Designing a minibinder for a Celeribacter DUF6455 family protein

The target is a DUF6455 family protein from Celeribacter sp., or possibly one domain of it.

Target sequence: MPMSVNPTFRGHSMLLSEMAETLGVDLAGAVRRGDIAPLDLVNRVYRCQSCSSPDICSKFIAAHKQTGARLAPCYCRNKEALEQMARVEATPSTRARSDKR

Starting binder sequence: DEAIVARMKAAGLSKRSILKYTMIRAYLKDVKAGKVKGTPNERKFVLDIAHETRQHPEMLDFLSKDHLRVLRALIKKAKAEERAAKAKHHHN

Here is the predicted structure of the unmutated complex.
């Protein structure tokens, strides 16, 4: 059990961003717009670190690299949050409420 | 912000590096505004930024001098707190 060998924050921040892209979420844009605070996103990276399925996550991302996916896999600790952000990005009517006019 | 992202893309930075920069910049803006409430994950994040910027210093080229000064102060504080925690734990 080599605790000192796991660079899990960086590895999981990469997986989280790749999963977000797979679901059609632009995380950098979301942070710039203020849709998610930077420390809240950090907390989600740490939720990802508690995941027991990083290899399956990587395979899911690779399998959907070209097609994208509508739903995160069931084991994803950030499934609901990512899917909510994906719904917001797919539904520009909320974006148009105060800014388009 | 879009201009900065365009410069980073033109310089060949990956989407992941751009996300990391974006998180760092947004965090530094919140710190300067006095909006950050300390959390255990904040220190871990600052220490990760310190590690990441040593490995990939090119993202620092896109931070302002003022943001760099704030970041360096935060890293120094986080490392000092980590050392103090280890010294206390070792003493016990």
């Amino acid at each position: 059990m080599p605790m000192s060998v796991n660079p899990t924050f960086r590895g999981h921040s990469m997986l989280l961003s790749e999963m977000a892209e797979t679901l059609g979420v632009d995380l950098a844009g979301a942070v710039r717009r203020g849709d998610i605070a930077p420390l809240d996103l950090v907390n989600r990276v740490y939720r990802c670190q508690s995941c027991s399925s990083p290899d399956i996550c990587s395979k899911f991302i690779a399998a959907h690299k070209q097609t994208g996916a509508r739903l995160a896999p069931c084991y994803c600790r950030n499934k609901e949050a990512l899917e909510q952000m994906a719904r917001v990005e797919a539904t520009p009517s909320t974006r148009a409420r105060s800014d388009k006019r | 912000d879009e201009a900065i992202v365009a410069r980073m893309k033109a310089a060949g930075l990956s989407k992941r590096s751009i996300l990391k920069y974006t998180m760092i910049r947004a965090y530094l803006k919140d710190v300067k505004a006095g909006k950050v409430k300390g959390t255990p994950n904040e220190r871990k994040f600052v220490l990760d930024i310190a590690h990441e910027t040593r490995q990939h210093p090119e993202m620092l080229d896109f931070l302002s001098k003022d943001h760099l000064r704030v970041l360096r102060a935060l890293i120094k504080k986080a490392k000092a707190e980590e050392r103090a925690a280890k010294a206390k734990h070792h003493h016990n």

Every structure and binding effect described here is a computed prediction, not a measurement.

1. Each candidate is built on and compared with the reference, the best binder so far, which is initially the starting design. The first carries S17D and D30L. Binder Ser17 has no lasting target contact, and Asp30 only grazes target Pro38. Predicted affinity increases, and this candidate becomes the reference. Leu30 rests against target Pro38 and Leu39, while Asp17 stays out of contact. Binder Lys20 gains a hydrogen bond to the target's Phe9 backbone, and Tyr27 leaves Pro38. Leucine probably suits this nonpolar patch better than a carboxylate, though the two mutations are not tested separately.

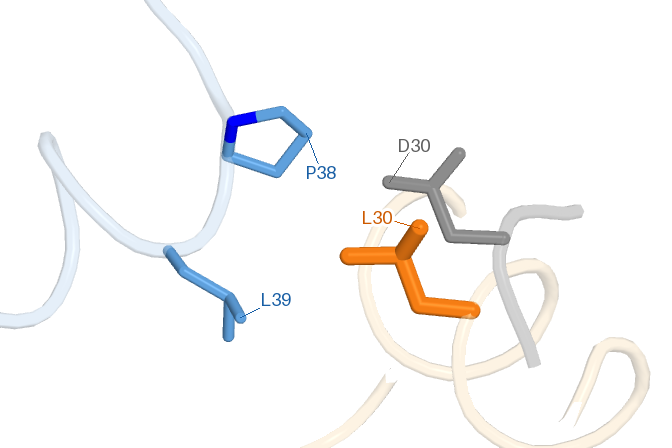
D30L beside target Pro38 and Leu39, with the old side chain gray, the new one orange and target residues blue. Throughout, dashed lines are the polar contacts of just the one model drawn; a bond that most other predictions lack is treated as absent in the text.

2. K15H, N41S and D48E alter three polar binder residues. Lys15 forms a salt bridge with target Glu21, and Asn41 meets target Asn43 and Tyr46. Asp48 hydrogen-bonds to target Thr8 and Tyr46, touches Phe9 and pairs with Arg10. Computed binding goes down sharply, so the reference stays. The binder cannot be placed reliably, leaving no contacts to show which mutation matters.

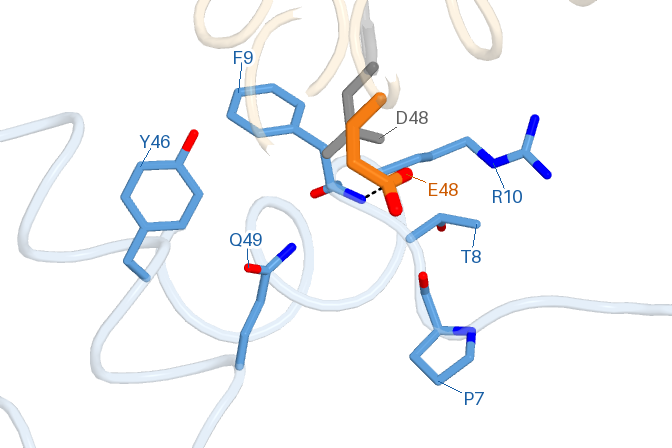
D48E among target Pro7, Thr8, Phe9, Arg10, Tyr46 and Gln49.

3. Next come R16A, K20I and K44R. In binder helix 2, Arg16 touches target Met14, and Lys20 meets target Phe9. Lys44, in helix 3, lies against target Tyr46 and hydrogen-bonds to Gln49. The set is predicted to improve binding and is carried forward. Ala16 touches target Arg10 and Met14, Ile20 touches Phe9 and Arg10, and Arg44 keeps the lysine's partners. Binder Asp17 and Glu52 now form salt bridges with Arg10, although some nonpolar contacts elsewhere disappear. Removing two nearby positive charges plausibly makes the binder more welcoming to this target arginine.

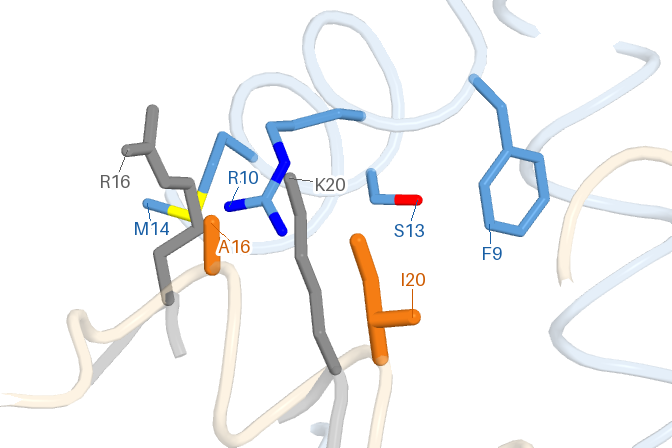
K20I and R16A with target Phe9, Arg10, Ser13 and Met14.

4. This candidate combines I20A, A26N and R44K. Binder Ile20 sits against target Phe9 and Arg10, Ala26 against Pro38, and Arg44 against Tyr46, with a hydrogen bond to Gln49. The modelled interaction gets weaker, and the mutations are dropped. Ala20 no longer reaches the target, and Lys44 loses Gln49. Asn26 adds a hydrogen bond to the target's Val31 backbone, but binder Leu19 and Thr22 both leave target Ala28. The lost nonpolar contact may outweigh the new bond.

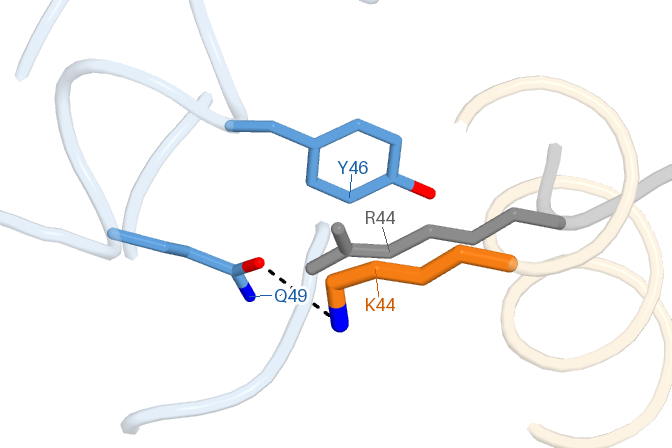
R44K near target Tyr46 and Gln49.

5. R44M and D48F replace two charges on binder helix 3. Arg44 hydrogen-bonds to target Gln49 and leans on Tyr46, while Asp48 hydrogen-bonds to Tyr46 and touches Phe9. Predicted affinity decreases greatly, leaving the reference unchanged. Met44 still touches Tyr46 and Phe48 still touches Phe9, but both hydrogen bonds vanish, and binder Glu52 leaves target Arg10. Position 48 may need a polar group for Tyr46, which phenylalanine cannot supply.

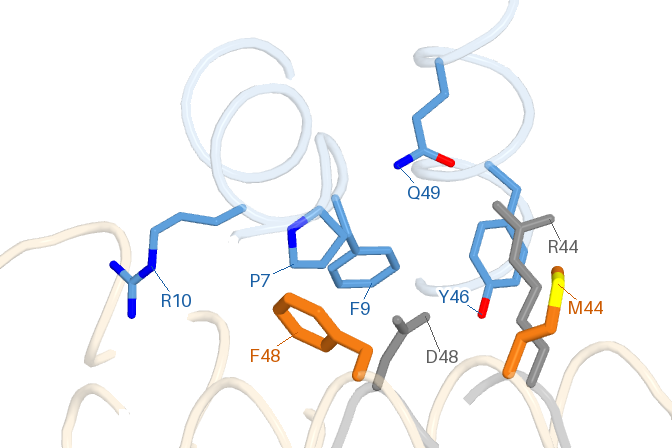
D48F and R44M with target Pro7, Phe9, Arg10, Tyr46 and Gln49.

6. The mutations here are K15Y, T22S and E52K. Binder Lys15 touches target Met14 and pairs with Glu21, Thr22 nestles against Ala28 and Val31, and Glu52 pairs with Arg10. Together they are predicted to be very harmful and are not kept. No dependable arrangement of the complex emerges. A lysine facing Arg10 could cause repulsion, and serine lacks threonine's methyl group, but neither explanation can be checked here.

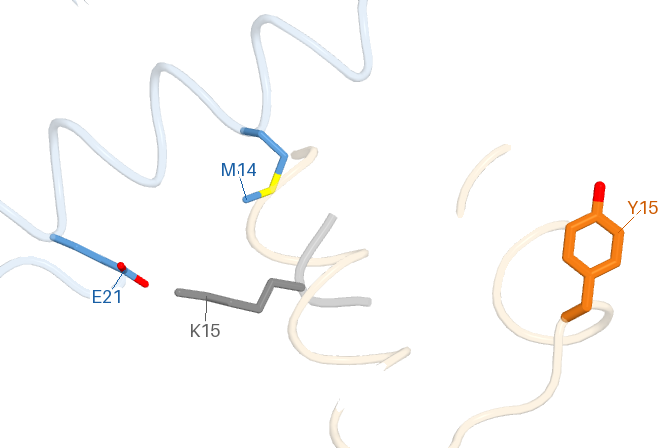
K15Y, overlaid on the reference pose, near target Met14 and Glu21.

7. M23L and F45N change one residue on each contacting helix of the binder. Met23 touches target Phe9, Leu41 and Val42. Phe45 touches Phe9 and Val42, and its backbone hydrogen-bonds to Tyr46. Computed binding falls steeply, and the reference stands. Leu23 now meets target Pro38 and Leu41, and Asn45 meets Val42 and Tyr46, so neither reaches Phe9. A small amide is probably a poor substitute for a ring on this hydrophobic surface, and branched leucine may fit less well than flexible methionine.

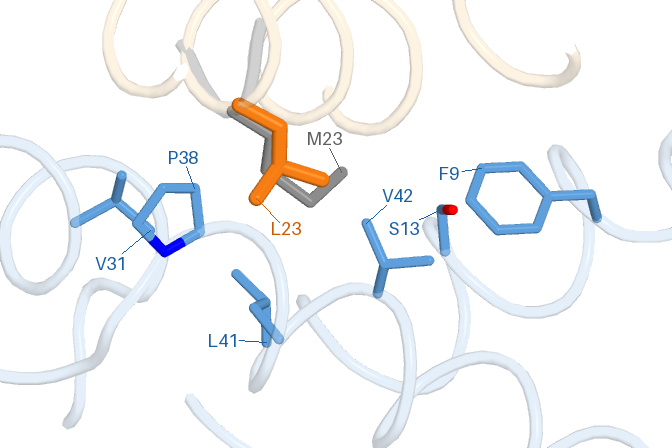
M23L among target Phe9, Ser13, Val31, Pro38, Leu41 and Val42.

8. T22M, R44N and H56Q arrive together. Binder Thr22 contacts target Ala28 and Val31, Arg44 contacts Tyr46 and Gln49, and His56, in a loop, hydrogen-bonds to Arg10. The combination is predicted to impair binding severely and is discarded. The binder's position becomes too uncertain to read contacts from. Methionine might crowd the space that threonine fills, but the cause remains open.

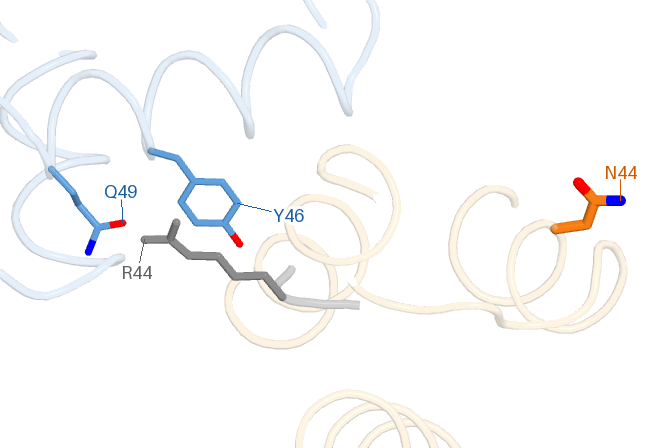
R44N, overlaid on the reference pose, beside target Tyr46 and Gln49.

9. Y27F, E42D and F45Y each exchange a binder residue for a close relative. Tyr27 and Glu42 both touch target Leu39, while Phe45 meets Phe9, Val42 and Tyr46. Predicted affinity is essentially unchanged, so the reference is retained. Phe27 keeps Leu39, and the shorter Asp42 only brushes it. Tyr45 keeps its predecessor's partners and adds Leu39. The rings at 27 and 45 seem to matter more than whether they carry a hydroxyl.

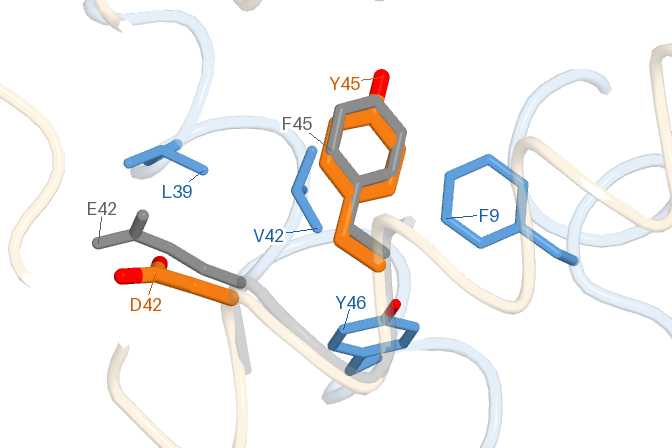
F45Y and E42D with target Phe9, Leu39, Val42 and Tyr46.

10. Now consider I4L, T22R and R44K. Binder Ile4, in helix 1, makes no regular target contact. Thr22 lies against target Ala28 and Val31, and Arg44 meets Tyr46 and Gln49. The modelled interaction gets much weaker, with no trustworthy pose, and the reference stays. Serine, methionine and arginine at 22 have now all accompanied large predicted losses. This suggests a snug site for threonine, although other mutations are present each time.

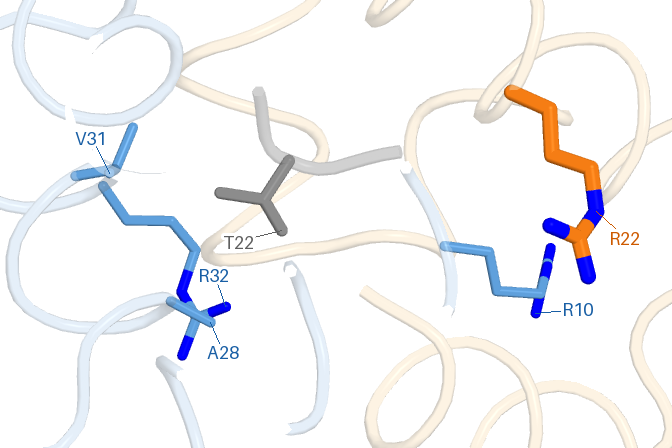
T22R, overlaid on the reference pose, with target Arg10, Ala28, Val31 and Arg32.

11. This candidate introduces A26V, R44H and D48R. Binder Ala26 touches target Pro38, Arg44 engages Tyr46 and Gln49, and Asp48 touches Phe9 and hydrogen-bonds to Tyr46. Computed binding goes up, making this the new reference. Val26 spans target Val31 and Pro38. Arg48 keeps both of the aspartate's interactions despite the reversed charge, and His44 has no lasting contact. Elsewhere, binder Asp1 gains target Arg32 and Ser14 hydrogen-bonds to Arg10, while Met23 leaves Phe9. Valine's extra nonpolar bulk may help, though its share is unknown, and the contacts at 44 appear dispensable.

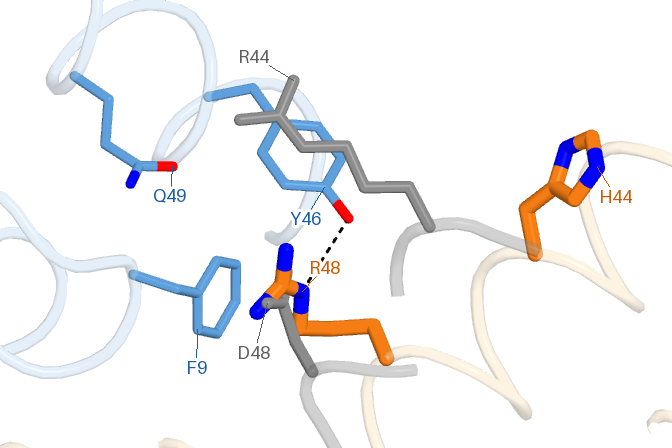
D48R and R44H near target Phe9, Tyr46 and Gln49.

12. L19I and M23F reshape two hydrophobic residues in binder helix 2. Leu19 contacts target Leu27, Ala28 and Leu41, and Met23 contacts Pro38, Leu41 and Val42. Predicted affinity decreases sharply, and neither mutation is kept. Ile19 trades all its nonpolar partners for target Ser13 and Ser17, Phe23 loses Pro38, and binder Thr22 leaves Ala28. Since both replacements are still hydrophobic, shape is the likely problem.

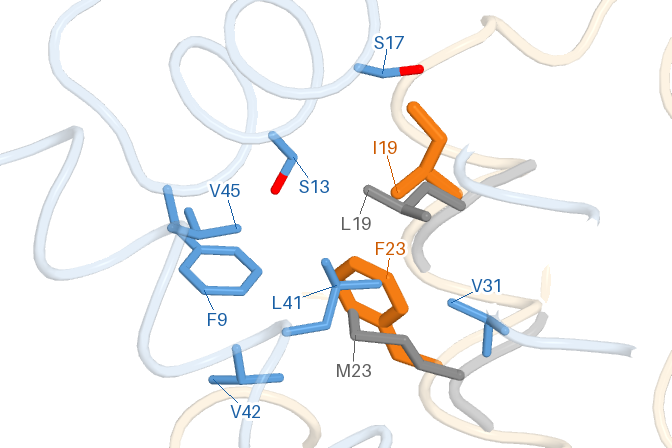
M23F and L19I among target Phe9, Ser13, Ser17, Val31, Leu41, Val42 and Val45.

13. In A16L and R48K, one binder side chain grows and another shortens. Ala16 sits against target Ser13 and Met14, while Arg48 touches Phe9 and hydrogen-bonds to Tyr46. The pair is predicted to be strongly harmful, so the reference holds. Leu16 meets target Arg10 and Ser13 but not Met14, and Lys48 loses the hydrogen bond. Binder Ser14 also loses its bond to Arg10, and Lys15 leaves Met14. Leucine may be too bulky for this close approach, compounding the loss at 48.

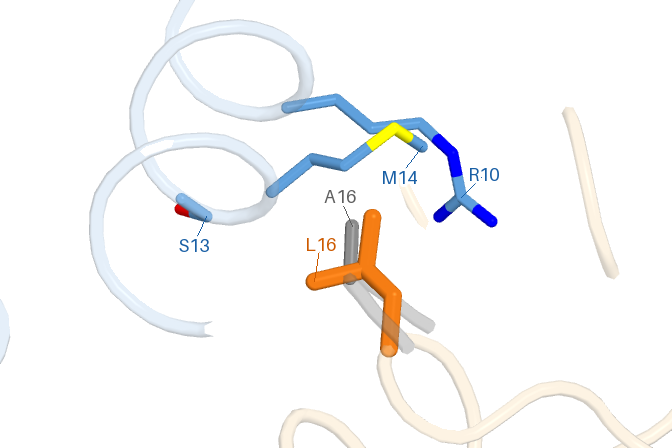
A16L beside target Arg10, Ser13 and Met14.

14. D1L, K15R and A16E come next. Binder Asp1 touches target Arg32, Lys15 touches Met14 and pairs with Glu21, and Ala16 meets Ser13 and Met14. The modelled interaction weakens, and the candidate is set aside. Leu1 keeps Arg32, Arg15 keeps the salt bridge but swaps Met14 for target Ser17, and Glu16 adds Arg10. These contacts do not explain the decline, though it is consistent with limited room at 16.

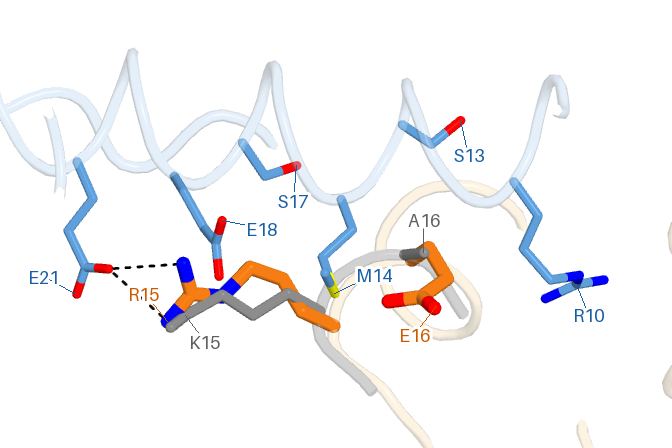
K15R and A16E with target Arg10, Ser13, Met14, Ser17, Glu18 and Glu21.

15. This candidate carries E2K, L19F and E52S. Binder Glu2 has no consistent partner, Leu19 meets target Leu27, Ala28 and Leu41, and Glu52 touches Phe9. Computed binding goes down a long way, and the reference remains. Phe19 gains target Ser13 and Val45 but loses Ala28. Ser52 just skims Arg10, and Lys2 makes no contact. Binder Lys15, Ala16 and Ile20 each lose a partner, suggesting that the larger ring disturbs how helix 2 sits, although the shortened residue 52 could contribute.

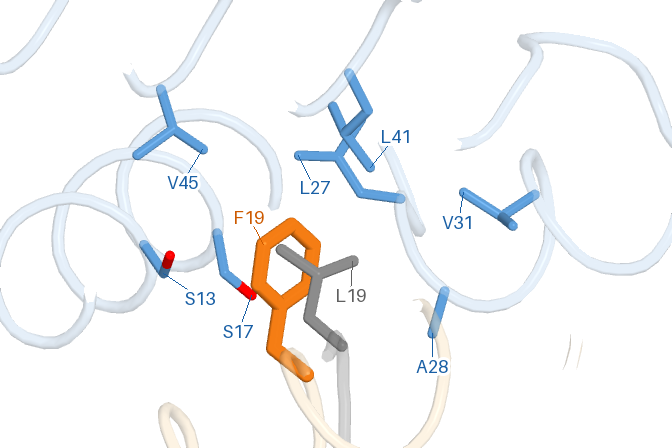
L19F among target Ser13, Ser17, Leu27, Ala28, Val31, Leu41 and Val45.

16. D1M and K15L remove two binder charges. Asp1 touches target Arg32, while Lys15 lies against Met14 and forms a salt bridge with Glu21. The mutations are predicted to be harmless but bring no clear gain, so they are not adopted. Met1 keeps Arg32, and Leu15 rests along target Met14, Ser17 and Glu21. The salt bridge therefore seems optional, perhaps because nonpolar contact can replace it.

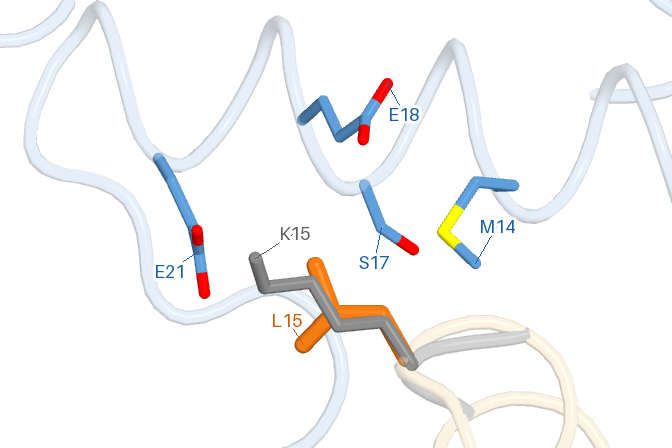
K15L with target Met14, Ser17, Glu18 and Glu21.

17. D1F is paired with R48K. Binder Asp1 contacts target Arg32, and Arg48 contacts Phe9 and hydrogen-bonds to Tyr46. These mutations are predicted to impair binding and are left out. Phe1 keeps Arg32 and Lys48 keeps Phe9, but the Tyr46 bond disappears, as in candidate 13. That repeated loss is the likelier cause, since lysine preserves arginine's charge but not its reach or hydrogen-bonding geometry.

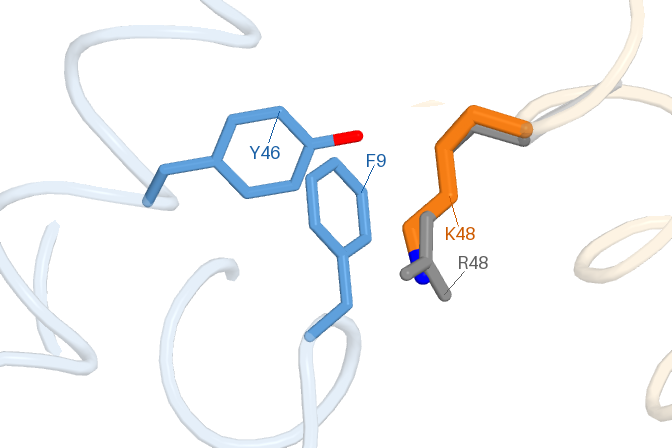
R48K near target Phe9 and Tyr46.

Candidate 11 is the best overall, with a confidently modelled interface and much stronger predicted binding than the start. Its net mutations are R16A, S17D, K20I, A26V, D30L, K44H and D48R.

Final binder sequence: DEAIVARMKAAGLSKADILIYTMIRVYLKLVKAGKVKGTPNERHFVLRIAHETRQHPEMLDFLSKDHLRVLRALIKKAKAEERAAKAKHHHN

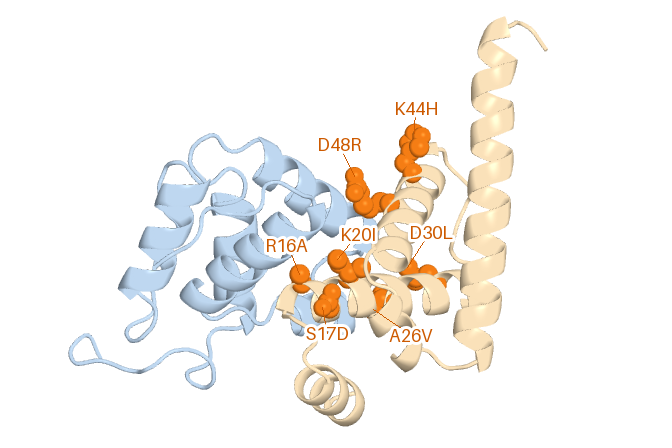
The whole final complex, with the target pale blue, the binder pale orange and side chains that differ from the start as orange spheres.

The predictions favor a closely fitted, mostly nonpolar face on binder helix 2. Leu19 covers target Leu27, Ala28 and Leu41, and Met23 covers Pro38, Leu41 and Val42. Compact Thr22 and Val26 flank target Val31, and Ile20 meets Phe9. Aromatic rings at binder positions 27 and 45 complete the cover around target Leu39 and Val42.

Around this core, the predictions favor a small residue at binder position 16 and polar partners for target Arg10, such as binder Ser14 and Asp17. Position 48 fares best when it can touch target Phe9 and hydrogen-bond to Tyr46, as arginine does. Binder positions 1, 15 and 44 accept some variation, and Leu30 has no lasting contact in the final model.

The changes to avoid are reshaping binder residues 19, 22 or 23, enlarging 16, shrinking 20, removing the ring at 45 and giving up the hydrogen bond at 48. Because every candidate combines mutations, these preferences are inferred from patterns across the predictions.